The target is a ferritin/DPS domain-containing protein, and the sequence here may be just one domain of it. Its site is a helical surface where acidic, polar and aromatic side chains adjoin a small hydrophobic patch, followed by an acidic C-terminal tail.

Target sequence: MNEYQRLLAYLKILYHNLTTLHRNLVKDGAWFANHKQIGKWYEEVASEIDDLVETGIALGYQEPGIKEAVLEFSNECLPAQPRGPEESFRLILGYFRGAAGLMQAAEPLVPASVANKLQEYEYEWNKEANFKVAAAIGEHAHSGGEYDDD

Starting design, a 67-residue minibinder: MTEELKAELIAKYDALLDEGMYIIAAYKALKKEYPGLTSDEFKEVADEQFDQWWARNLAERRKARGQ

In silico complex, binder last:
């Protein structure tokens, strides 16, 4: 399994981890907004899987099946259990950074136009981690909204 | 906010993150030093710092690869 195929395998695991976090999010005052945000994220991951699998076919990189993905990333497979928003978003932060790292690792295996696409996805995941995940963690860690001074 | 102040805030924010500060803690530190800093102004600073960091990251990557 090359680094492009490892990226596809990881994104499949990330997709399922996000659905697990989405379904098992402990309900609190911000539950609806957090639940909806995680839902948007796994839909975006699903779209990226579709795009990158189709691109991989054109490059001769067969997608790994779910069995191969689980075997490759068994330590990243998330157990289903109730989690609060802070724990959930800290896990998601790690997943987005992992996805960005694998996109960087796949760049040498693809033509420049595909490498640019991988860099665009990497940029967006790093930006999500920095601004949306960090804001969500801060929102639950700090009552009174010092981050939002309106 | 003036471009001069924005550049100063970007540099200070970048340094705080480089020291390992979480974004919320860095915002609080900047807010303490600049009490008039609004959340919208901080967002602008943070967006530009991220783009500058990204550009440096790509440049370092190309240099390490000899490209």

The binder meets this site mainly through its second and third helices. All structures and outcomes here are computed, not measured, with effects on binding inferred from modelled complexes and the assessment of their interfaces. Each round modifies the baseline, meaning the best design so far.

## Round 1: Arg61His

Binder Arg61, on helix 3, hydrogen-bonds to target Gln104 and forms salt bridges with Glu107 and Glu122. With histidine in its place, predicted binding is greatly reduced. The variant cannot be placed reliably on the target, and the baseline stands. Histidine is shorter and mostly uncharged, so it probably cannot bridge the glutamates.

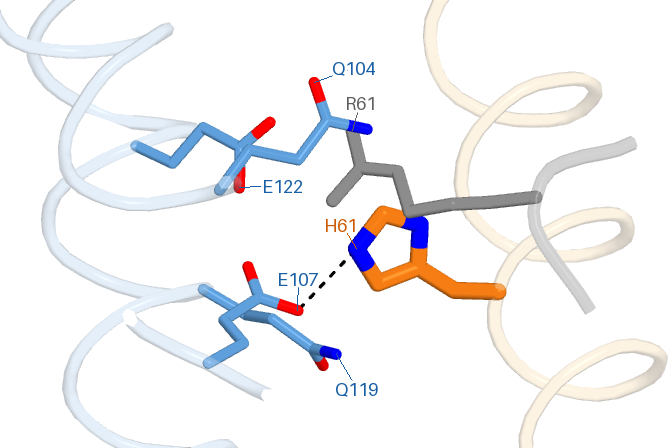
Arg61His, with the old side chain in gray, the new one in orange, and target Gln104, Glu107, Gln119 and Glu122 in blue. These views use one predicted model apiece and draw its polar contacts as dashes; the text counts only contacts that most of the models share.

## Round 2: Ile23Thr, Lys28Tyr, Arg61Gln

On binder helix 2, Ile23 rests against target Asn130 and Ala134, and Lys28 hydrogen-bonds to target His142. Both are substituted along with Arg61, the partner of the target glutamates. Predicted binding is sharply reduced, and the set is dropped. No dependable complex emerges. Lost hydrophobic surface and lost positive charge are both plausible causes, but their effects cannot be separated.

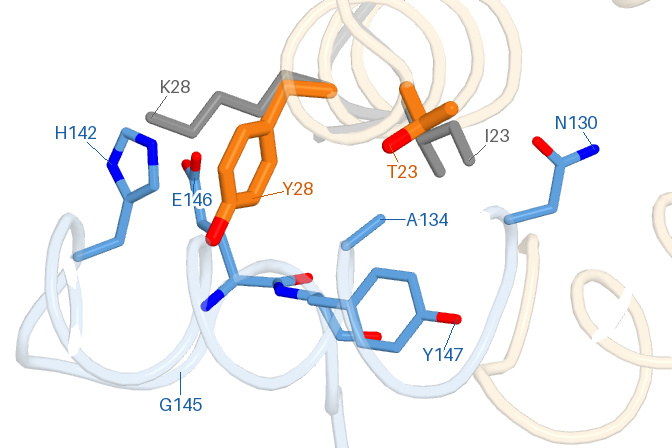
Ile23Thr and Lys28Tyr, overlaid on the earlier pose, near target Asn130, Ala134, His142 and Tyr147.

## Round 3: Asp51Phe

Asp51, on binder helix 3, makes a hydrogen bond to target Tyr123. Phenylalanine here leaves predicted binding much reduced and is not kept. The binder's placement becomes uncertain, perhaps because the ring adds bulk while offering no partner for the tyrosine hydroxyl.

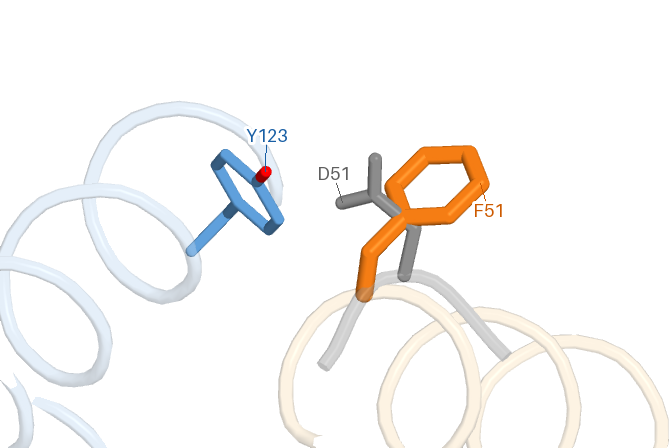
Asp51Phe beside target Tyr123.

## Round 4: Phe42Asp, Ala46Leu, Asp47Gly

These substitutions all fall on binder helix 3. Phe42 lies against target Tyr147, Ala46 meets target Phe131, and Asp47 grazes target Lys127 and Phe131. Predicted binding is reduced, so the starting design remains the baseline. The model is too uncertain to assign new contacts. Removing an aromatic contact, crowding Phe131 or loosening the helix with glycine could each contribute.

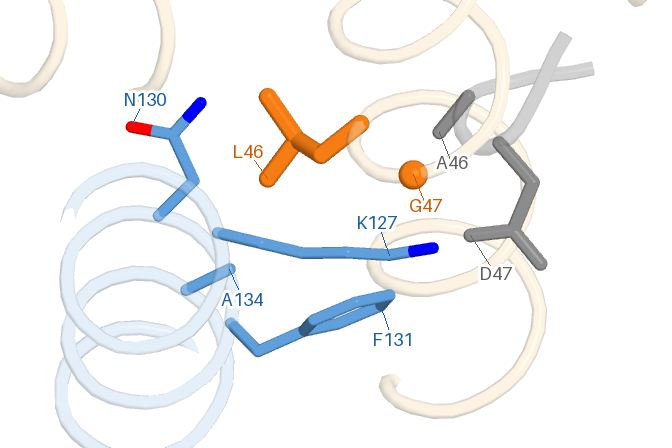
Ala46Leu and Asp47Gly with target Lys127, Asn130, Phe131 and Ala134.

## Round 5: Ile24Val

Binder Ile24, on helix 2, touches target Gly138 and Tyr147, and valine shortens it by one carbon. Predicted binding is greatly improved, making this the new baseline.

Val24 sits against target Ala135 and Gly138. Elsewhere, binder Lys32 reaches target Asp150, while binder Phe50 loses touch with target Asn130. The smaller side chain may let the helix settle differently in this design, though the contacts do not fully explain so large a gain.

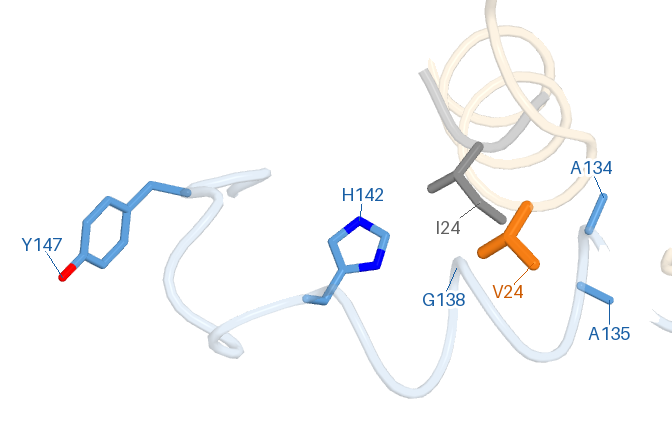
Ile24Val among target Ala134, Ala135, Gly138, His142 and Tyr147.

## Round 6: Ala46Trp, Phe50Trp, Trp54Met

Along binder helix 3, Ala46 faces target Phe131, Phe50 nestles among target Tyr123, Asn126, Lys127 and Phe131, and Trp54 covers target Gln119, Glu122 and Tyr123. Substituting all three gives strongly reduced predicted binding, and the baseline is retained. No trustworthy arrangement is found. The two new tryptophans may overfill a closely fitted surface, although no single substitution can be blamed.

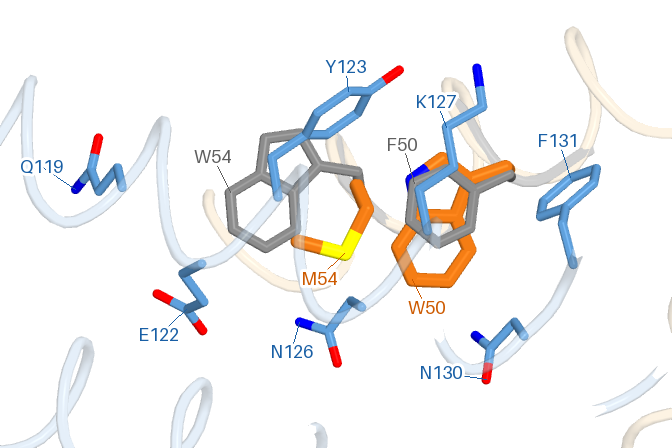
Phe50Trp and Trp54Met, overlaid on the earlier pose, with target Gln119, Glu122, Tyr123, Asn126, Lys127 and Phe131.

## Round 7: Trp53Leu

Binder Trp53 leans from helix 3 onto target Asn126. With leucine, predicted binding is reduced, so tryptophan stays. Leu53 makes no consistent contact with the target, and binder Lys32 parts from target Asp150. Leucine is probably too small to span the gap that the indole ring covers.

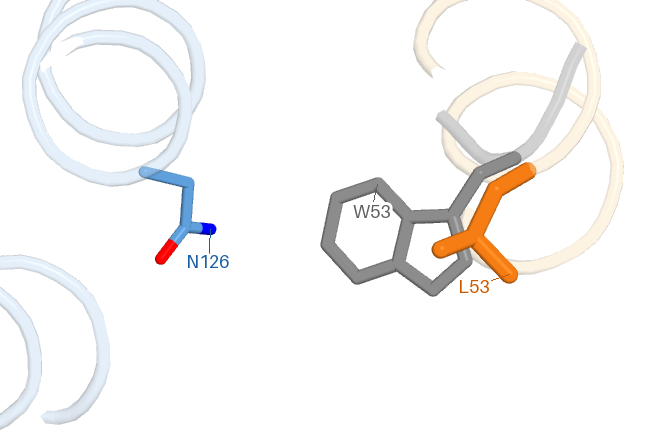
Trp53Leu next to target Asn126.

## Round 8: Tyr22Trp

Tyr22 lies in a binder loop just before helix 2, touching target Ala134 and Ile137. Predicted binding is heavily reduced by the change to tryptophan, which is discarded.

Trp22 contacts target Arg90 and Ile137. Next to it, binder Ile23 loses target Phe131 and Ala135, and binder Val24 also loses Ala135. The larger ring appears to lever its neighbors off the hydrophobic patch.

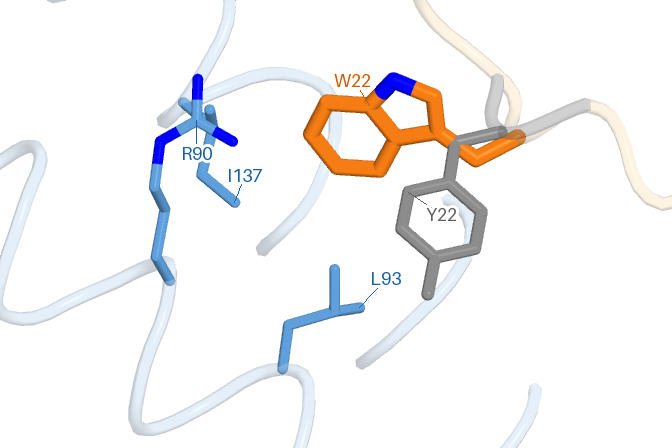
Tyr22Trp, with the old binder overlaid on the new pose, near target Arg90, Leu93 and Ile137.

## Round 9: Asn57Lys

Asn57, on binder helix 3, has no lasting contact with the target. Lysine brings improved predicted binding and joins the baseline.

Lys57 only brushes target Gln104 and Glu122. Binder Arg61 now also lies against target Glu107, while binder Lys32 loses target Asp150. Extra positive charge near the glutamates is a likely benefit, since electrostatic attraction does not require tight contact.

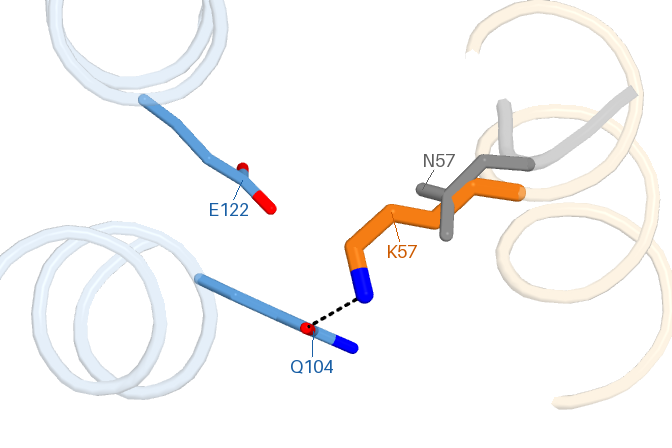
Asn57Lys with target Gln104 and Glu122.

## Round 10: Ser39Asp, Lys57Asn, Arg65Tyr

On helix 3 of the baseline, Ser39 has no stable target partner, and Lys57 skims target Gln104 and Glu122. Binder Arg65 hydrogen-bonds to the backbone of target Gln104, pairs with Glu107 and touches Pro108. Together the substitutions leave predicted binding greatly reduced, and none is carried forward. The bound position is unresolved. All three make the binder more negative, which probably suits this acidic site poorly.

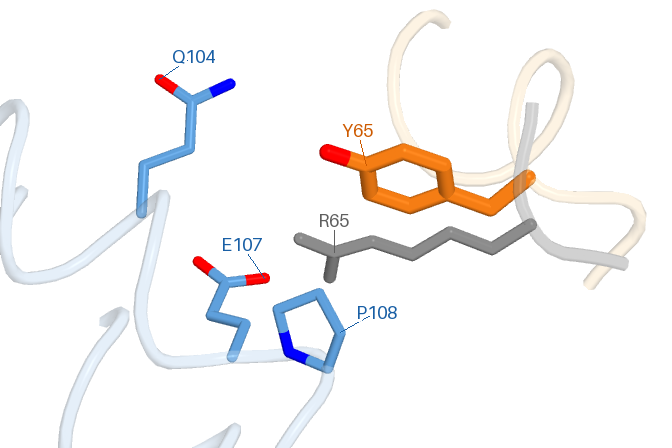
Arg65Tyr near target Gln104, Glu107 and Pro108.

## Round 11: Arg61Ser

Serine replaces binder Arg61, which still engages target Gln104, Glu107 and Glu122. Predicted binding is severely reduced, and arginine is retained. As with histidine, no reliable complex is modelled. The position seems to need both length and charge, and the nearby binder Lys57 does not make up for their loss.

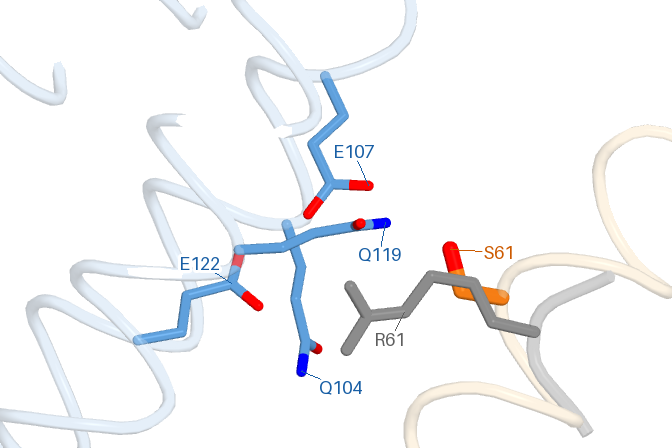
Arg61Ser facing target Gln104, Glu107, Gln119 and Glu122.

## Round 12: Val24Ile, Asp47Glu, Trp54His

Binder Val24 contacts target Ala135 and Gly138, Asp47 lightly meets target Lys127 and Phe131, and Trp54 lies across target Gln119, Glu122 and Tyr123. With all three substituted, predicted binding is improved, and the variant becomes the baseline.

Ile24 touches target Ala135 and Tyr147, Glu47 rests on Phe131, and His54 keeps Glu122 and Tyr123. At the tail, binder Lys31 gains a hydrogen bond to the backbone of target Asp149, and binder Ser39 meets Tyr147. Closer engagement of Phe131 and the tail may explain the gain, but the credit belongs to the set. The return of isoleucine suggests that valine's earlier advantage may depend on the surrounding sequence.

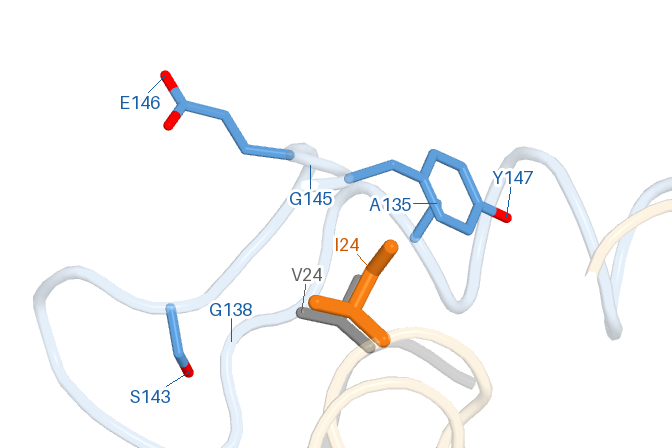
Val24Ile with target Ala135, Gly138 and Tyr147.

## Round 13: Glu47Arg, Asp51Gly, Lys57Glu

On binder helix 3, Glu47 contacts target Phe131, Asp51 hydrogen-bonds to target Tyr123, and Lys57 now forms a salt bridge with target Glu122. Predicted binding is far reduced by these substitutions, so the baseline holds. The variant has no well-defined placement. Glu57 would probably repel target Glu122, Arg47 may repel target Lys127, and glycine removes a hydrogen-bonding side chain, though their shares are unknown.

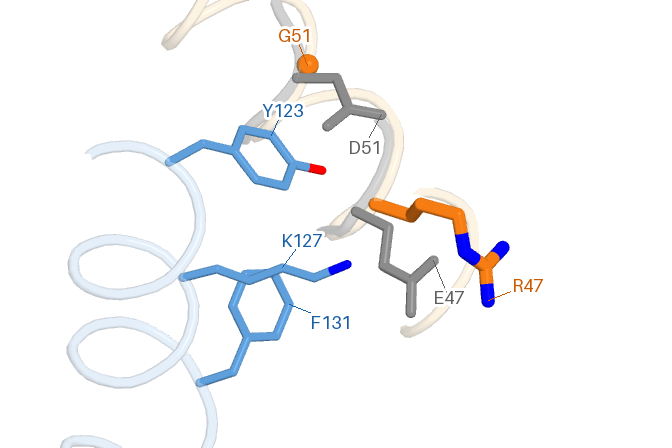
Glu47Arg and Asp51Gly, overlaid on the earlier pose, with target Tyr123, Lys127 and Phe131.

## Round 14: Arg65Tyr

This substitution from round 10 now appears alone, at the binder arginine that contacts target Gln104, Glu107 and Pro108. Predicted binding is sharply reduced, and Arg65 stays. Tyrosine is enough by itself to leave the complex uncertain, most likely because a neutral ring cannot replace the salt bridge to Glu107.

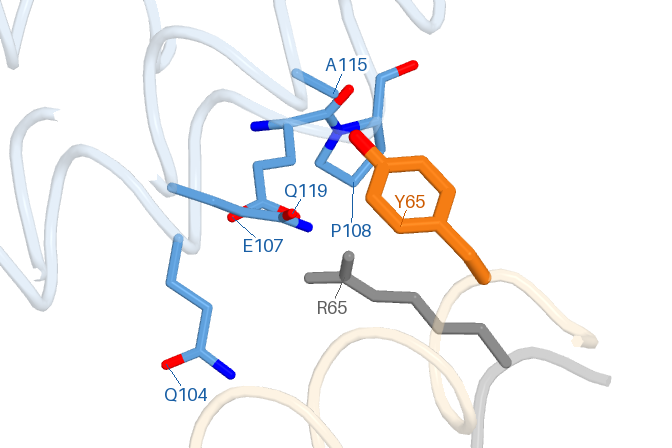
Arg65Tyr among target Gln104, Glu107, Pro108, Ala115 and Gln119.

## Round 15: Ile23Trp

Binder Ile23 fits against target Phe131, Ala134 and Ala135. Tryptophan gives greatly reduced predicted binding and is not adopted. Its contacts cannot be read with any confidence. Since both residues are hydrophobic, size and shape are the likely problem.

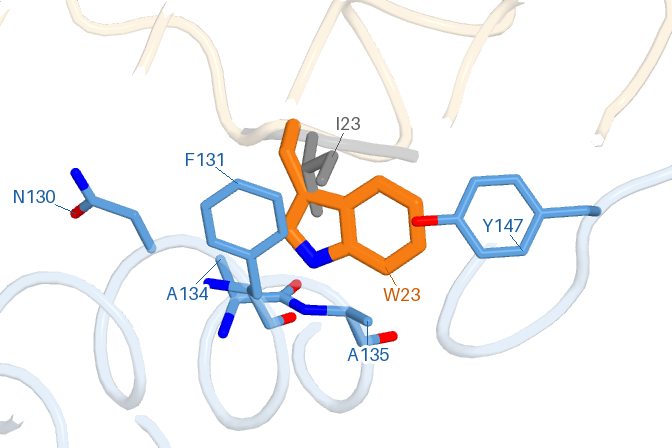
Ile23Trp, overlaid on the earlier pose, with target Asn130, Phe131, Ala134, Ala135 and Tyr147.

## Round 16: Glu47Asp

Binder Glu47 lies against target Phe131, and aspartate keeps its charge with one methylene fewer. Predicted binding is strongly reduced, leaving the baseline in place.

Asp47 makes only glancing contact with target Lys127 and Phe131. Farther away, binder Tyr22 loses target Leu93 and Ala134, and binder Tyr27 loses its hydrogen bond to the backbone of target Asp148. Glutamate's reach seems to help seat this version of the binder, even though earlier baselines carry aspartate.

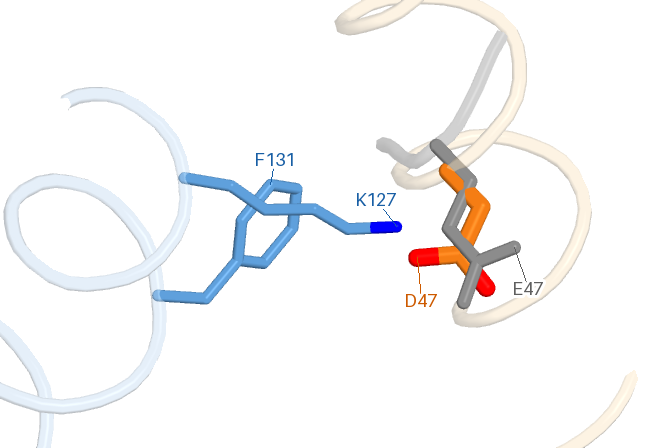
Glu47Asp beside target Lys127 and Phe131.

## The resulting design

The best design overall comes from round 12. It differs from the start by Asp47Glu, Trp54His and Asn57Lys. Its interface is modelled with confidence, and its predicted binding is greatly improved over the start.

Final sequence: MTEELKAELIAKYDALLDEGMYIIAAYKALKKEYPGLTSDEFKEVAEEQFDQWHARKLAERRKARGQ

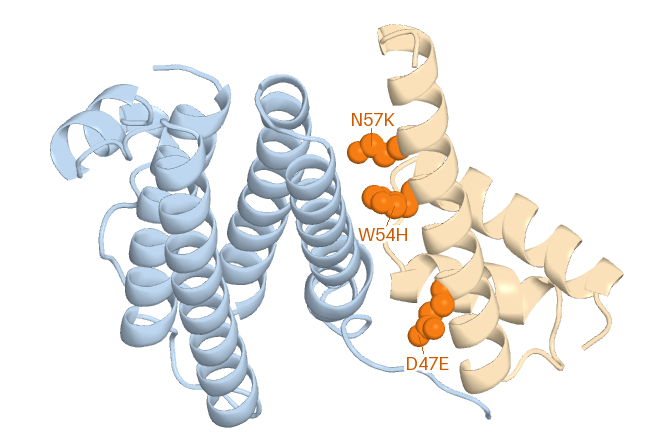
The whole final complex, with the target in pale blue, the binder in pale orange, and side chains that differ from the start as orange spheres.

## What the target wants

The predictions favor long, positively charged binder side chains opposite target Glu107 and Glu122: arginine at 61 and 65, and lysine at 57. In the middle of the site they favor Asp51 as a hydrogen-bond partner for target Tyr123, the large ring of Trp53 against target Asn126, and the reach of Glu47 toward target Phe131. Binder Ala46, Phe50 and His54 complete this face, although none is tested alone.

Around target Ala134 and Ala135, the models prefer moderate bulk, supplied by binder Tyr22, Ile23, and valine or isoleucine at 24. Binder Tyr27, Lys31, Ser39 and Phe42 hold the target's tail through aromatic contacts and hydrogen bonds.

The predictions argue against removing positive charge from the end of helix 3, placing tryptophan at 22 or 23, exchanging Asp51 for a nonpolar ring, or shortening the side chains at 47 and 53.